The target is an ArsR family transcriptional regulator from Actinomycetes, possibly just one domain of the protein. Its site for this binder, an antibody Fv, is a patch of helices and adjoining loops.

Target sequence: MIEYEGQRSGETPEVHAPAAALFHGLADPTRLMILEHLRSGEHKVKELTDHLGLAQSTVSAHLSCLRDCGLVVSRPAGRASMYSLANAQLLFALLDDANHYIGLSSSHELDTHDFAEIHGNESTLGATL

Starting Fv: VH: QVQLQESGPGLVAPSQSLSITCTVSGFSLTFYAVNWVRQPPGKGLEWLGMIGIDGSTNYNSALKSRLSISKDNSKSQVFLKMNSLHTDDTARYYCARNYYGGMDYWGQGTTVTVSS VL: DIVLTQSPASLSASVGETVTITCRASGNIGDSLAWYQQKQGKSPQLLVYYADTLLDGVPSRFSGSGSGTQYSLKINSLQPDDFGSYYCQHYGTFPHTFGGGTKLEIK

Computed backbone of the complex, before any changes:
């Protein structure tokens, strides 16, 4: 058995796999919108499809991806499944940092209207320089 | 302040195509789906179609062979195209913001007259 | 496609009266029904969604009820501003459809 002594903790591909899975779950505008809508609490698949203008199969596939990535949880409620955020506070802190980063580095903007309302953040980060 | 505003051609000849632009402000097309609805003079409301946040579309069954809805998120614009116009397509055309399947904000509408 | 049948097609009432407008769906749409008011020459305005949920800012004299295939919009103590046309609309499945409308006129 041969071990690499020059590898730091966190440099092997396997150490980054959980973070890569998390970012894969976040790397879709529709999944980001689903997460934003779940900030208000639990929702049925039907409520998400009605609001977002999407097919049920599309929303169900996104929710399955988000659940596999650890971003949402589900519970049964009769015939329906209720979906909610696994950790809303950590998720939206992460997304706030991402929006700050985007505002500093480019003219492309993610619409942060709904995100900012829930966090109570008022500052315009694009004005720093 | 949420606003939608339709801009269309006014008068169009039969057999030609209709193009209407809906310009939105106060919300993002990545966060809300948009509906198109028309109302012939003196008649009721007719749903034409919807574009979801991911750009997916659903159309009125009777009209879908002639309808196309698209959008440009960066310009905050939604587009309606209808081909092969008939005089029965004379109506006021609205875009409206989707809210859980209802429509909570509407444009003023634009009148399109199809006349030979 | 789901067909929505509104009744009555027209209705006359006096200020202060209570009126009820009905909407019947040709198939089960659960609670996926909205109600709109349209005044002459204006765009429609959403009153109710999910059959009985009043949009913020709509006066409490409006109320929706029903499920499955039968729905009602009730207007208590009619005001002069309430006269106009009323439409139901479903979103239980695609395509979405509107009812034929109900014209509410002052008696």
């Amino acid at each position: 058995m041969i071990e690499y002594e020059g590898q730091r903790s966190g440099e092997t591909p396997e150490v980054h796999a959980p973070a890569a899975a998390l970012f894969h779950g976040l790397a879709d505008p529709t999944r980001l919108m689903i997460l934003e809508h779940l900030r208000s609490g639990e929702h049925k698949v039907k409520e998400l499809t009605d609001h977002l203008g999407l097919a049920q199969s599309t929303v169900s596939a996104h929710l399955s991806c988000l659940r596999d990535c650890g971003l949402v949880v589900s519970r049964p409620a009769g015939r329906a499944s209720m979906y909610s955020l696994a950790n809303a506070q950590l998720l939206f802190a992460l997304l706030d940092d991402a929006n700050h980063y985007i505002g500093l580095s480019s003219s492309h903007e993610l619409d942060t209207h709904d995100f900012a309302e829930i966090h109570g953040n008022e500052s315009t980060l694009g004005a720093t320089l | 302040q949420v606003q939608l505003q339709e801009s269309g051609p006014g008068l169009v000849a039969p057999s030609q195509s209709l193009s209407i632009t809906c310009t939105v402000s106060g919300f993002s097309l990545t966060f809300y789906a948009v509906n198109w609805v028309r109302q012939p003079p003196g008649k009721g409301l007719e749903w034409l179609g919807m574009i979801g946040i991911d750009g997916s579309t659903n159309y009125n069954s009777a009209l879908k062979s002639r309808l196309s809805i698209s959008k440009d998120n960066s310009k905050s614009q939604v587009f309606l195209k209808m081909n092969s116009l008939h005089t029965d397509d004379t109506a006021r055309y609205y875009c409206a913001r989707n809210y859980y399947g209802g429509m909570d904000y509407w444009g003023q509408g634009t009148t399109v007259t199809v006349s030979s | 496609d789901i067909v929505l049948t509104q009744s009555p097609a027209s209705l006359s009432a006096s200020v202060g009266e209570t009126v009820t407008i009905t909407c019947r769906a040709s198939g089960n749409i659960g609670d996926s029904l909205a109600w709109y008011q349209q005044k002459q020459g204006k765009s429609p305005q959403l009153l109710v969604y999910y059959a009985d949920t009043l949009l913020d800012g709509v006066p409490s004299r409006f109320s929706g009820s029903g499920s499955g295939t039968q729905y009602s919009l009730k207007i208590n103590s009619l005001q002069p501003d309430d006269f106009g046309s009323y439409y139901c609309q479903h979103y239980g499945t695609f395509p979405h459809t509107f009812g034929g409308g109900t014209k509410l006129e002052i008696k």

Numbering runs sequentially along each chain, and binder residues are marked VH or VL. The target's site comprises Thr30, Met33, His37, Lys46, Glu47, Asp50, His51 and Leu52 in helices, and His43, Gly53 and Leu54 in loops.

However plausible they look, all structures and binding effects here are computed, not measured. Each trial makes one swap in the template, the best design so far, and is judged against it.

## Trial 1: VH Phe31

What happens when VH Phe31, in CDR-H1, is changed to Ile?

The variant comes out far behind in the prediction. The Phe ring lies against target Met33, whereas the Ile variant cannot be placed reliably. Ile is also hydrophobic, but its shorter, beta-branched shape may suit this spot poorly.

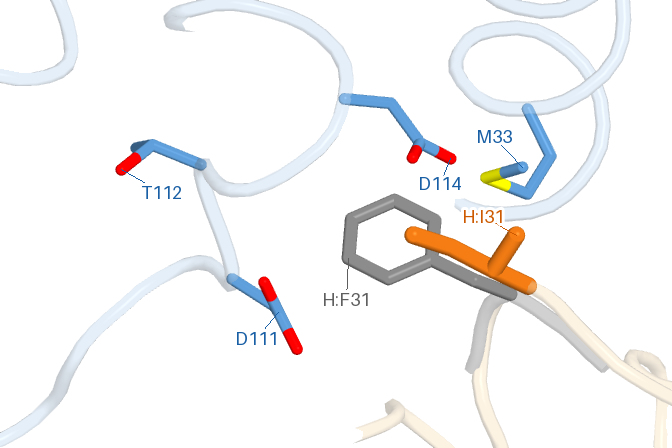
VH Phe31 to Ile on the template's pose near target Met33, with the old side chain gray, the new one orange and target residues blue. The close-ups each come from a single predicted structure, whose polar contacts are dashed; the text counts only contacts that most of the models share.

## Trial 2: VH Gly101

How does VH Gly101 to Arg, in CDR-H3, fare?

It is predicted to impair binding severely. Gly101 makes a backbone-to-backbone hydrogen bond with target Asp50, and with Arg no dependable pose emerges. Although Arg could in principle pair with Asp, so close an approach probably leaves little room for it.

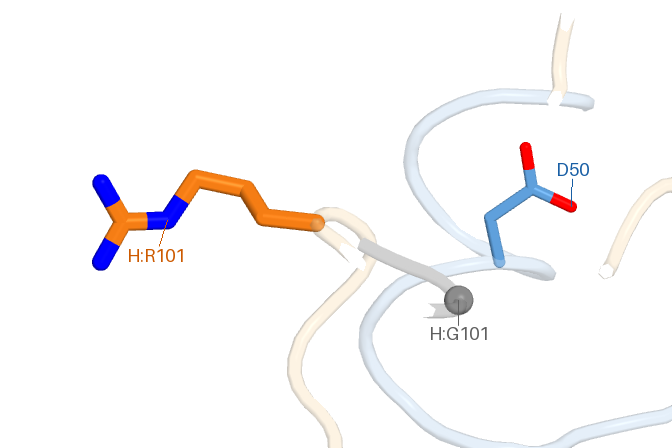
VH Gly101 to Arg on the template's pose, with target Asp50.

## Trial 3: VH Ile53

What follows from swapping VH Ile53, in CDR-H2, to Lys?

This variant falls far behind in the prediction. Ile53 nestles against target Met33 and Leu52, and its backbone hydrogen-bonds to that of Leu52. The Lys variant has no convincing placement, perhaps because a charge is costly among these nonpolar side chains.

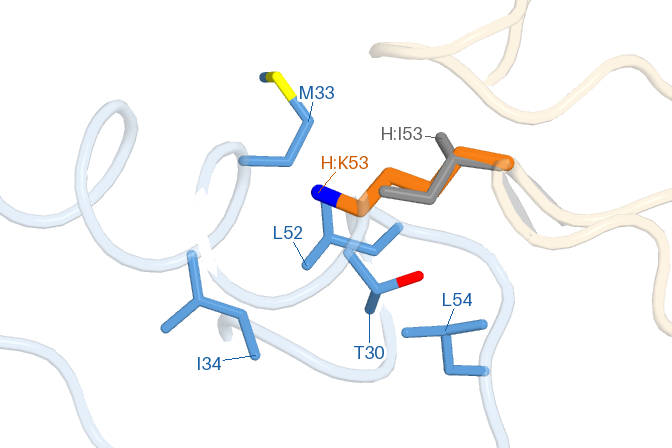
VH Ile53 to Lys on the template's pose, with target Met33, Leu52 and Leu54.

## Trial 4: VL Tyr50

What does VL Tyr50 to Phe, in CDR-L2, do?

The swap is predicted to impair binding greatly. Tyr50 rests on target Glu47 and Asp50 and hydrogen-bonds to the latter; with Phe, the pose is uncertain. Only a hydroxyl is removed, which suggests that this acidic surface needs a hydrogen-bond donor.

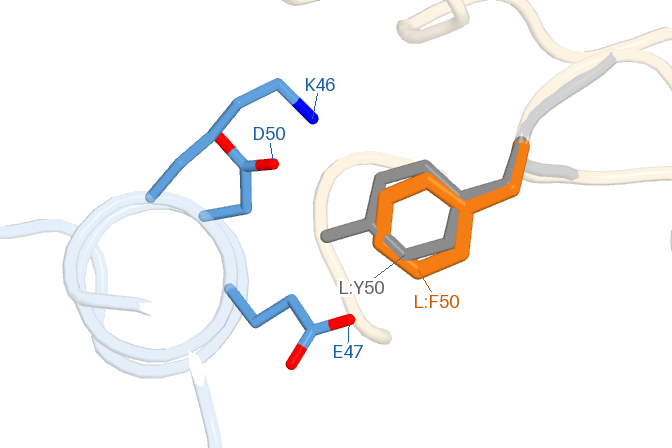
VL Tyr50 to Phe on the template's pose, with target Lys46, Glu47 and Asp50.

## Trial 5: VH Tyr100

Where does VH Tyr100 to Ser, in CDR-H3, leave the design?

It comes out far behind in the prediction. Tyr100 lies against target His37 and His51, hydrogen-bonding to His37 and, through its backbone, to His51. No reliable pose is found with Ser, which keeps a hydroxyl but presumably lacks the ring's reach and surface.

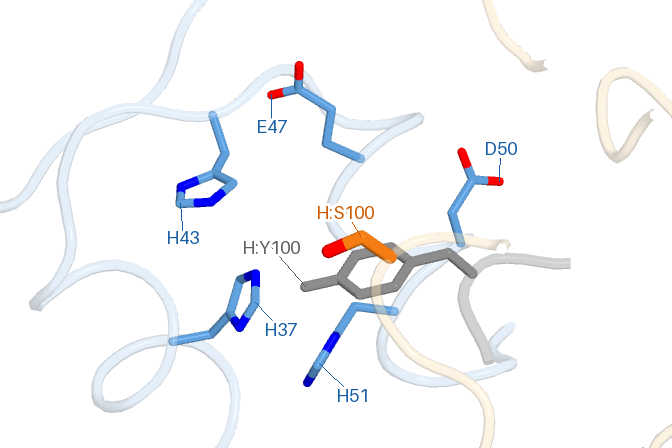
VH Tyr100 to Ser, with target His37 and His51.

## Trial 6: VH Thr30

What is the effect of VH Thr30 to Arg, in CDR-H1?

It is predicted to improve binding, and the Arg30 variant becomes the template. Both residues merely graze target Met33, so direct contacts do not explain the gain. The pose shifts, and the benefit may come from that resettling.

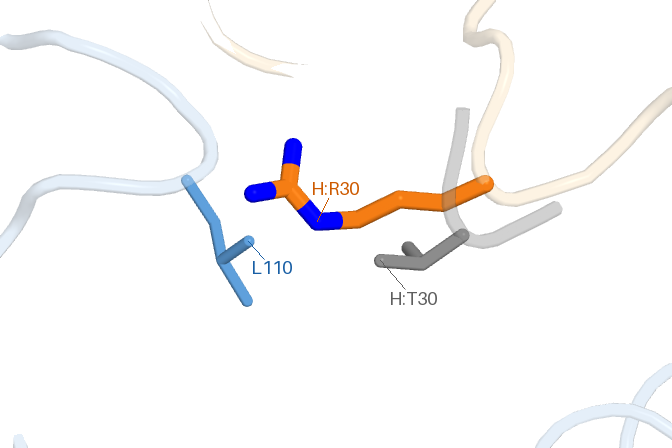
VH Thr30 to Arg, with target Leu110.

## Trial 7: VH Gly102

How does the design respond to VH Gly102 to Ala, in CDR-H3?

The prediction puts it far behind the template. Neither residue makes a lasting contact with the target, yet the pose moves. Gly can adopt backbone shapes unfavorable for Ala, so the swap may distort the loop that carries VH Tyr100 and Gly101.

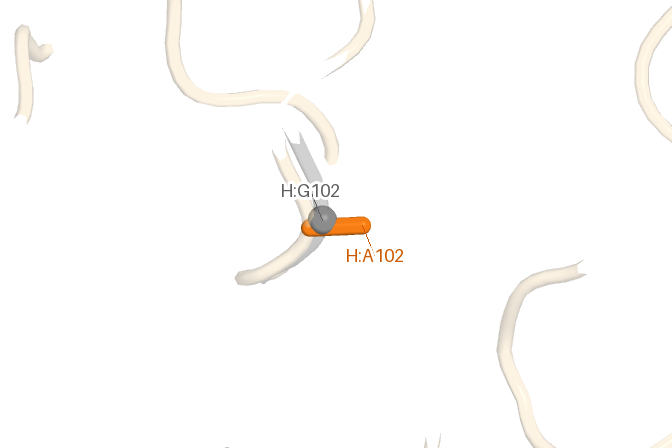
VH Gly102 to Ala, with the template laid onto the new pose and no target residue near enough to draw.

## Trial 8: VH Asp54

What comes of changing VH Asp54, in CDR-H2, to Leu?

A large impairment of binding is predicted. Asp54 sits against target Leu54, so a nonpolar replacement might seem a natural match, but the variant has no trustworthy pose. The contacts offer no explanation; Asp may help shape its own loop.

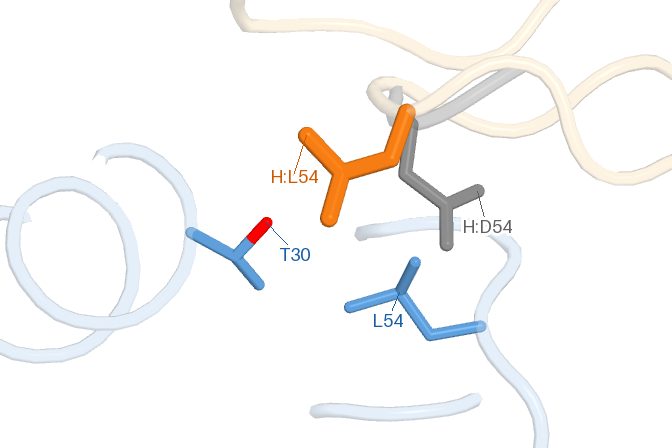
VH Asp54 to Leu on the template's pose, with target Thr30 and Leu54.

## Trial 9: VH Tyr32

What happens with VH Tyr32 to Trp, in CDR-H1?

The variant comes out about level in the prediction, and the template stays. Like Tyr, Trp leans on target His51, and in a shifted pose it also reaches target Thr124. The larger ring fits, but its extra contact brings no evident gain.

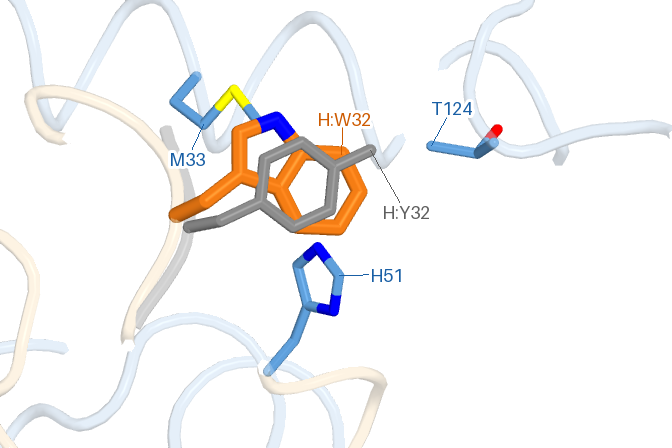
VH Tyr32 to Trp, with the template laid onto the new pose and target Met33, His51 and Thr124.

## Trial 10: VH Tyr99

How does VH Tyr99 to Asn, in CDR-H3, compare?

It lands far behind in the prediction. Tyr packs against target His51, whereas Asn hydrogen-bonds to it. The pose shifts, and VH Ile53 loses the contact it has with target Leu54 in the current template. A hydrogen bond seems a poor substitute for the ring's broad surface.

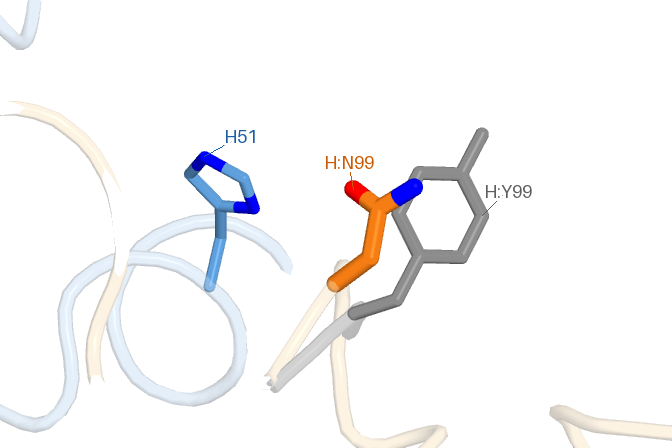
VH Tyr99 to Asn, with the template laid onto the new pose and target His51.

## Trial 11: VH Phe31

What does swapping VH Phe31 to Lys, in CDR-H1, do?

The variant comes out ahead in the prediction and becomes the template, now carrying VH Arg30 and Lys31. Lys lies against target Met33 as Phe does, so the contacts leave the gain unexplained. Its long, unbranched stem may reach Met33 more easily than Ile can while keeping the charge in solvent, though Ile was tried before Arg30 was present.

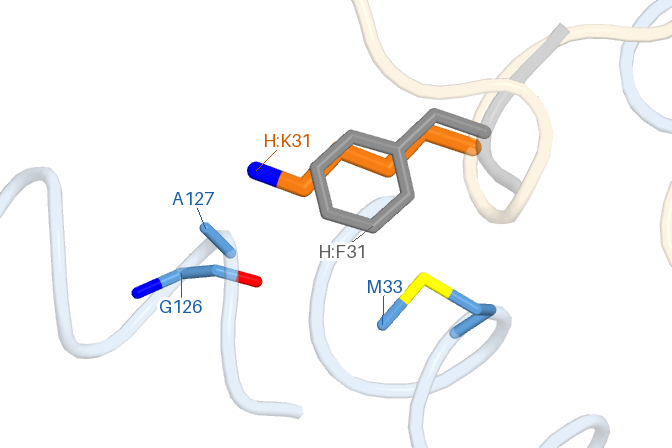
VH Phe31 to Lys, with target Met33, Gly126 and Ala127.

## Trial 12: VH Gly52

What results from VH Gly52 to Pro, in CDR-H2?

The swap is predicted to impair binding. Gly only brushes target Leu52 and Gly53, while Pro presses against Gly53. However, VH Ser56 loses its hydrogen bond to the backbone of target Gly53, so the rigid ring may cost more nearby than it adds.

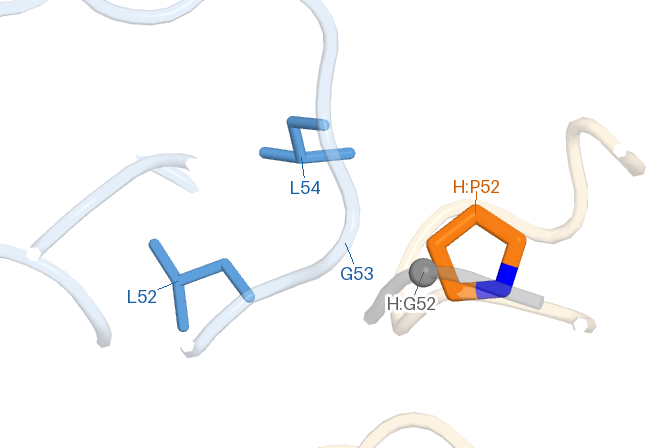
VH Gly52 to Pro, with target Leu52, Gly53 and Leu54.

## Trial 13: VH Tyr32

How does VH Tyr32 to Phe, in CDR-H1, turn out?

Predicted binding is essentially unchanged, and the template keeps Tyr. Both rings rest on target His51. Together with the Trp result, this suggests that any of the three aromatics serves and that this hydroxyl, unlike that of VL Tyr50, is dispensable.

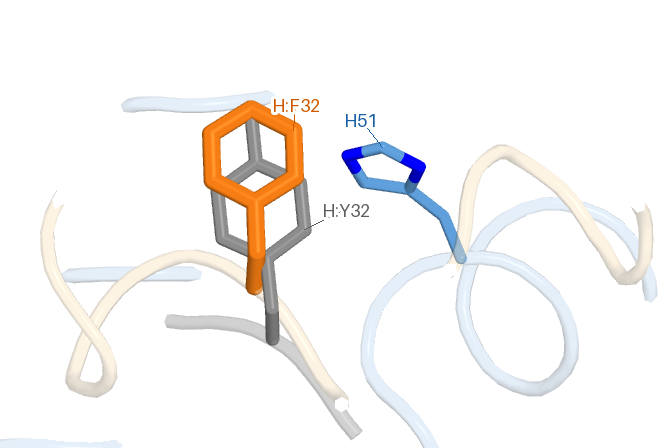
VH Tyr32 to Phe, with target His51.

## Trial 14: VH Ile53

What is the result of VH Ile53 to Leu, in CDR-H2?

Leu comes out behind in the prediction. It keeps the packing with target Met33 and Leu52 and the backbone bond to Leu52, but the pose shifts and contact with target Leu54 is lost. Considered alongside Lys, this implies that both nonpolar character and shape matter.

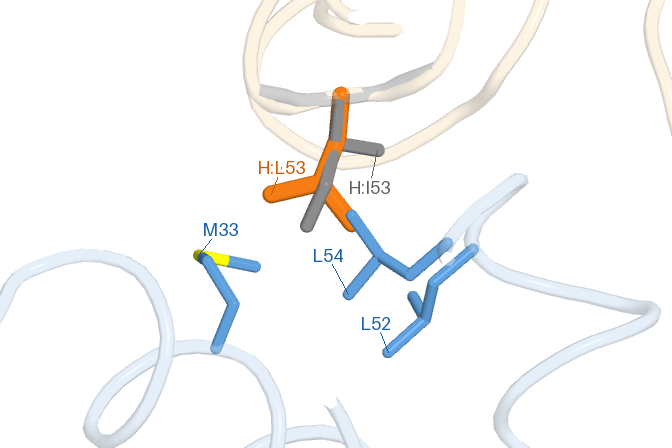
VH Ile53 to Leu, with the template laid onto the new pose and target Met33, Leu52 and Leu54.

## Trial 15: VL Gly92

What does VL Gly92 to Glu, in CDR-L3, do to the design?

The prediction is about even, so the swap is not carried forward. Gly scarcely reaches target Lys46, whereas Glu forms a salt bridge with it. The pairing may only repay the cost of taking water from both charges.

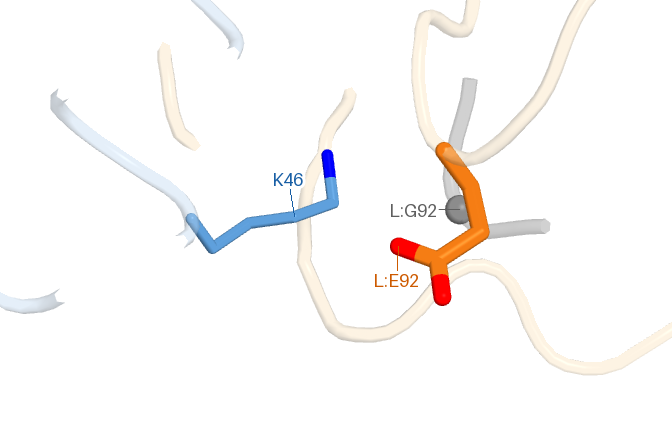
VL Gly92 to Glu, with target Lys46.

## Trial 16: VH Tyr100

How does VH Tyr100 to Pro, in CDR-H3, fare?

It is predicted to impair binding sharply. In this template, Tyr100 touches target His43 and Glu47 as well as hydrogen-bonding to His37 and His51; the Pro variant has no credible pose. Like Ser, Pro probably cannot fill this space, and it also lacks a backbone NH.

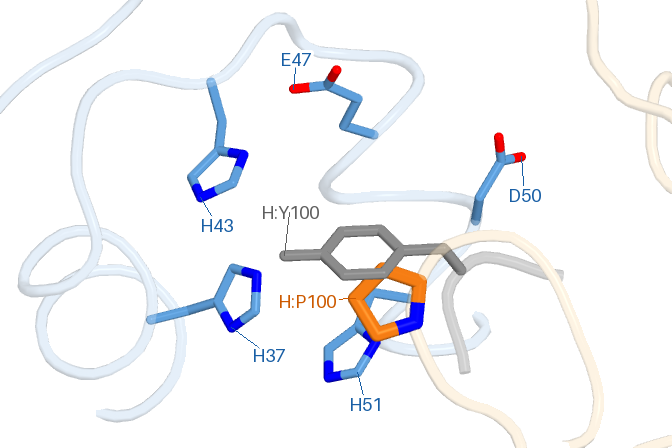
VH Tyr100 to Pro on the template's pose, with target His37, His43, Glu47 and His51.

## Trial 17: VH Asp54

What follows from VH Asp54 to Ser, in CDR-H2?

The variant comes out behind in the prediction. Asp lies against target Leu54, but the smaller Ser hardly meets it, and the pose shifts. Since the bulkier Leu also loses, Asp's particular combination of size and polarity may be what suits this position.

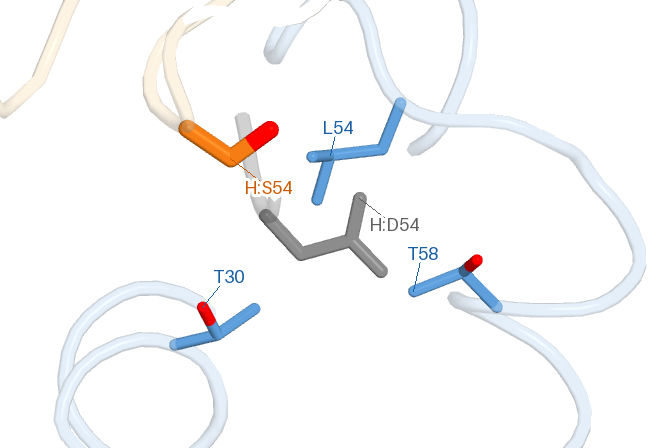
VH Asp54 to Ser, with target Thr30, Leu54 and Thr58.

## The resulting design

The best design carries VH Thr30 to Arg and VH Phe31 to Lys. It comes out far ahead of the start in the prediction, with moderate confidence in the modelled interface.

Final Fv: VH: QVQLQESGPGLVAPSQSLSITCTVSGFSLRKYAVNWVRQPPGKGLEWLGMIGIDGSTNYNSALKSRLSISKDNSKSQVFLKMNSLHTDDTARYYCARNYYGGMDYWGQGTTVTVSS VL: DIVLTQSPASLSASVGETVTITCRASGNIGDSLAWYQQKQGKSPQLLVYYADTLLDGVPSRFSGSGSGTQYSLKINSLQPDDFGSYYCQHYGTFPHTFGGGTKLEIK

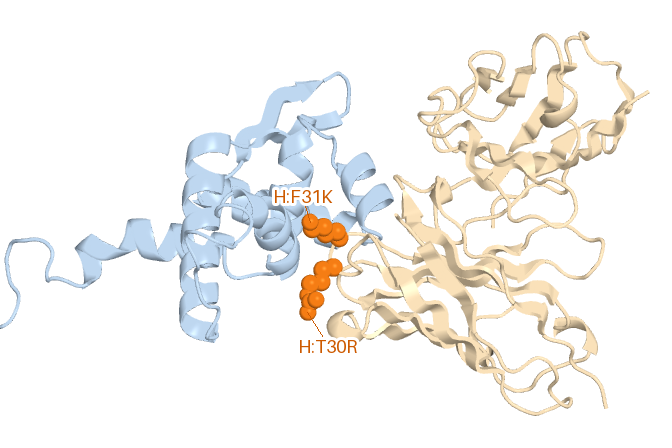
The final complex, with the target pale blue, the binder pale orange and the changed side chains as orange spheres.

## What this target wants

The predictions favor aromatic rings around target His37 and His51: Tyr at VH 99 and 100, and Tyr, Phe or Trp at VH 32. At target Asp50, they favor the hydroxyl of VL Tyr50 and the close backbone approach of VH Gly101. Untested contacts support this core: VH Asn98 bonds to the backbone of target Asp50 and His51, VL Tyr91 rests on target Asp50, and VL Ser32 bonds to target Lys46.

Along target Met33 and Leu52 to Leu54, the predictions favor Ile at VH 53 and Asp at VH 54, with the VH Ser56 hydrogen bond intact. Long, basic side chains are preferred at VH 30 and 31, although no salt bridge accounts for this.

The predictions argue against enlarging VH Gly52, Gly101 or Gly102, shrinking the CDR-H3 tyrosines, and placing Ile at VH 31 or Lys at VH 53. An added contact alone, even a salt bridge to target Lys46, need not improve predicted binding.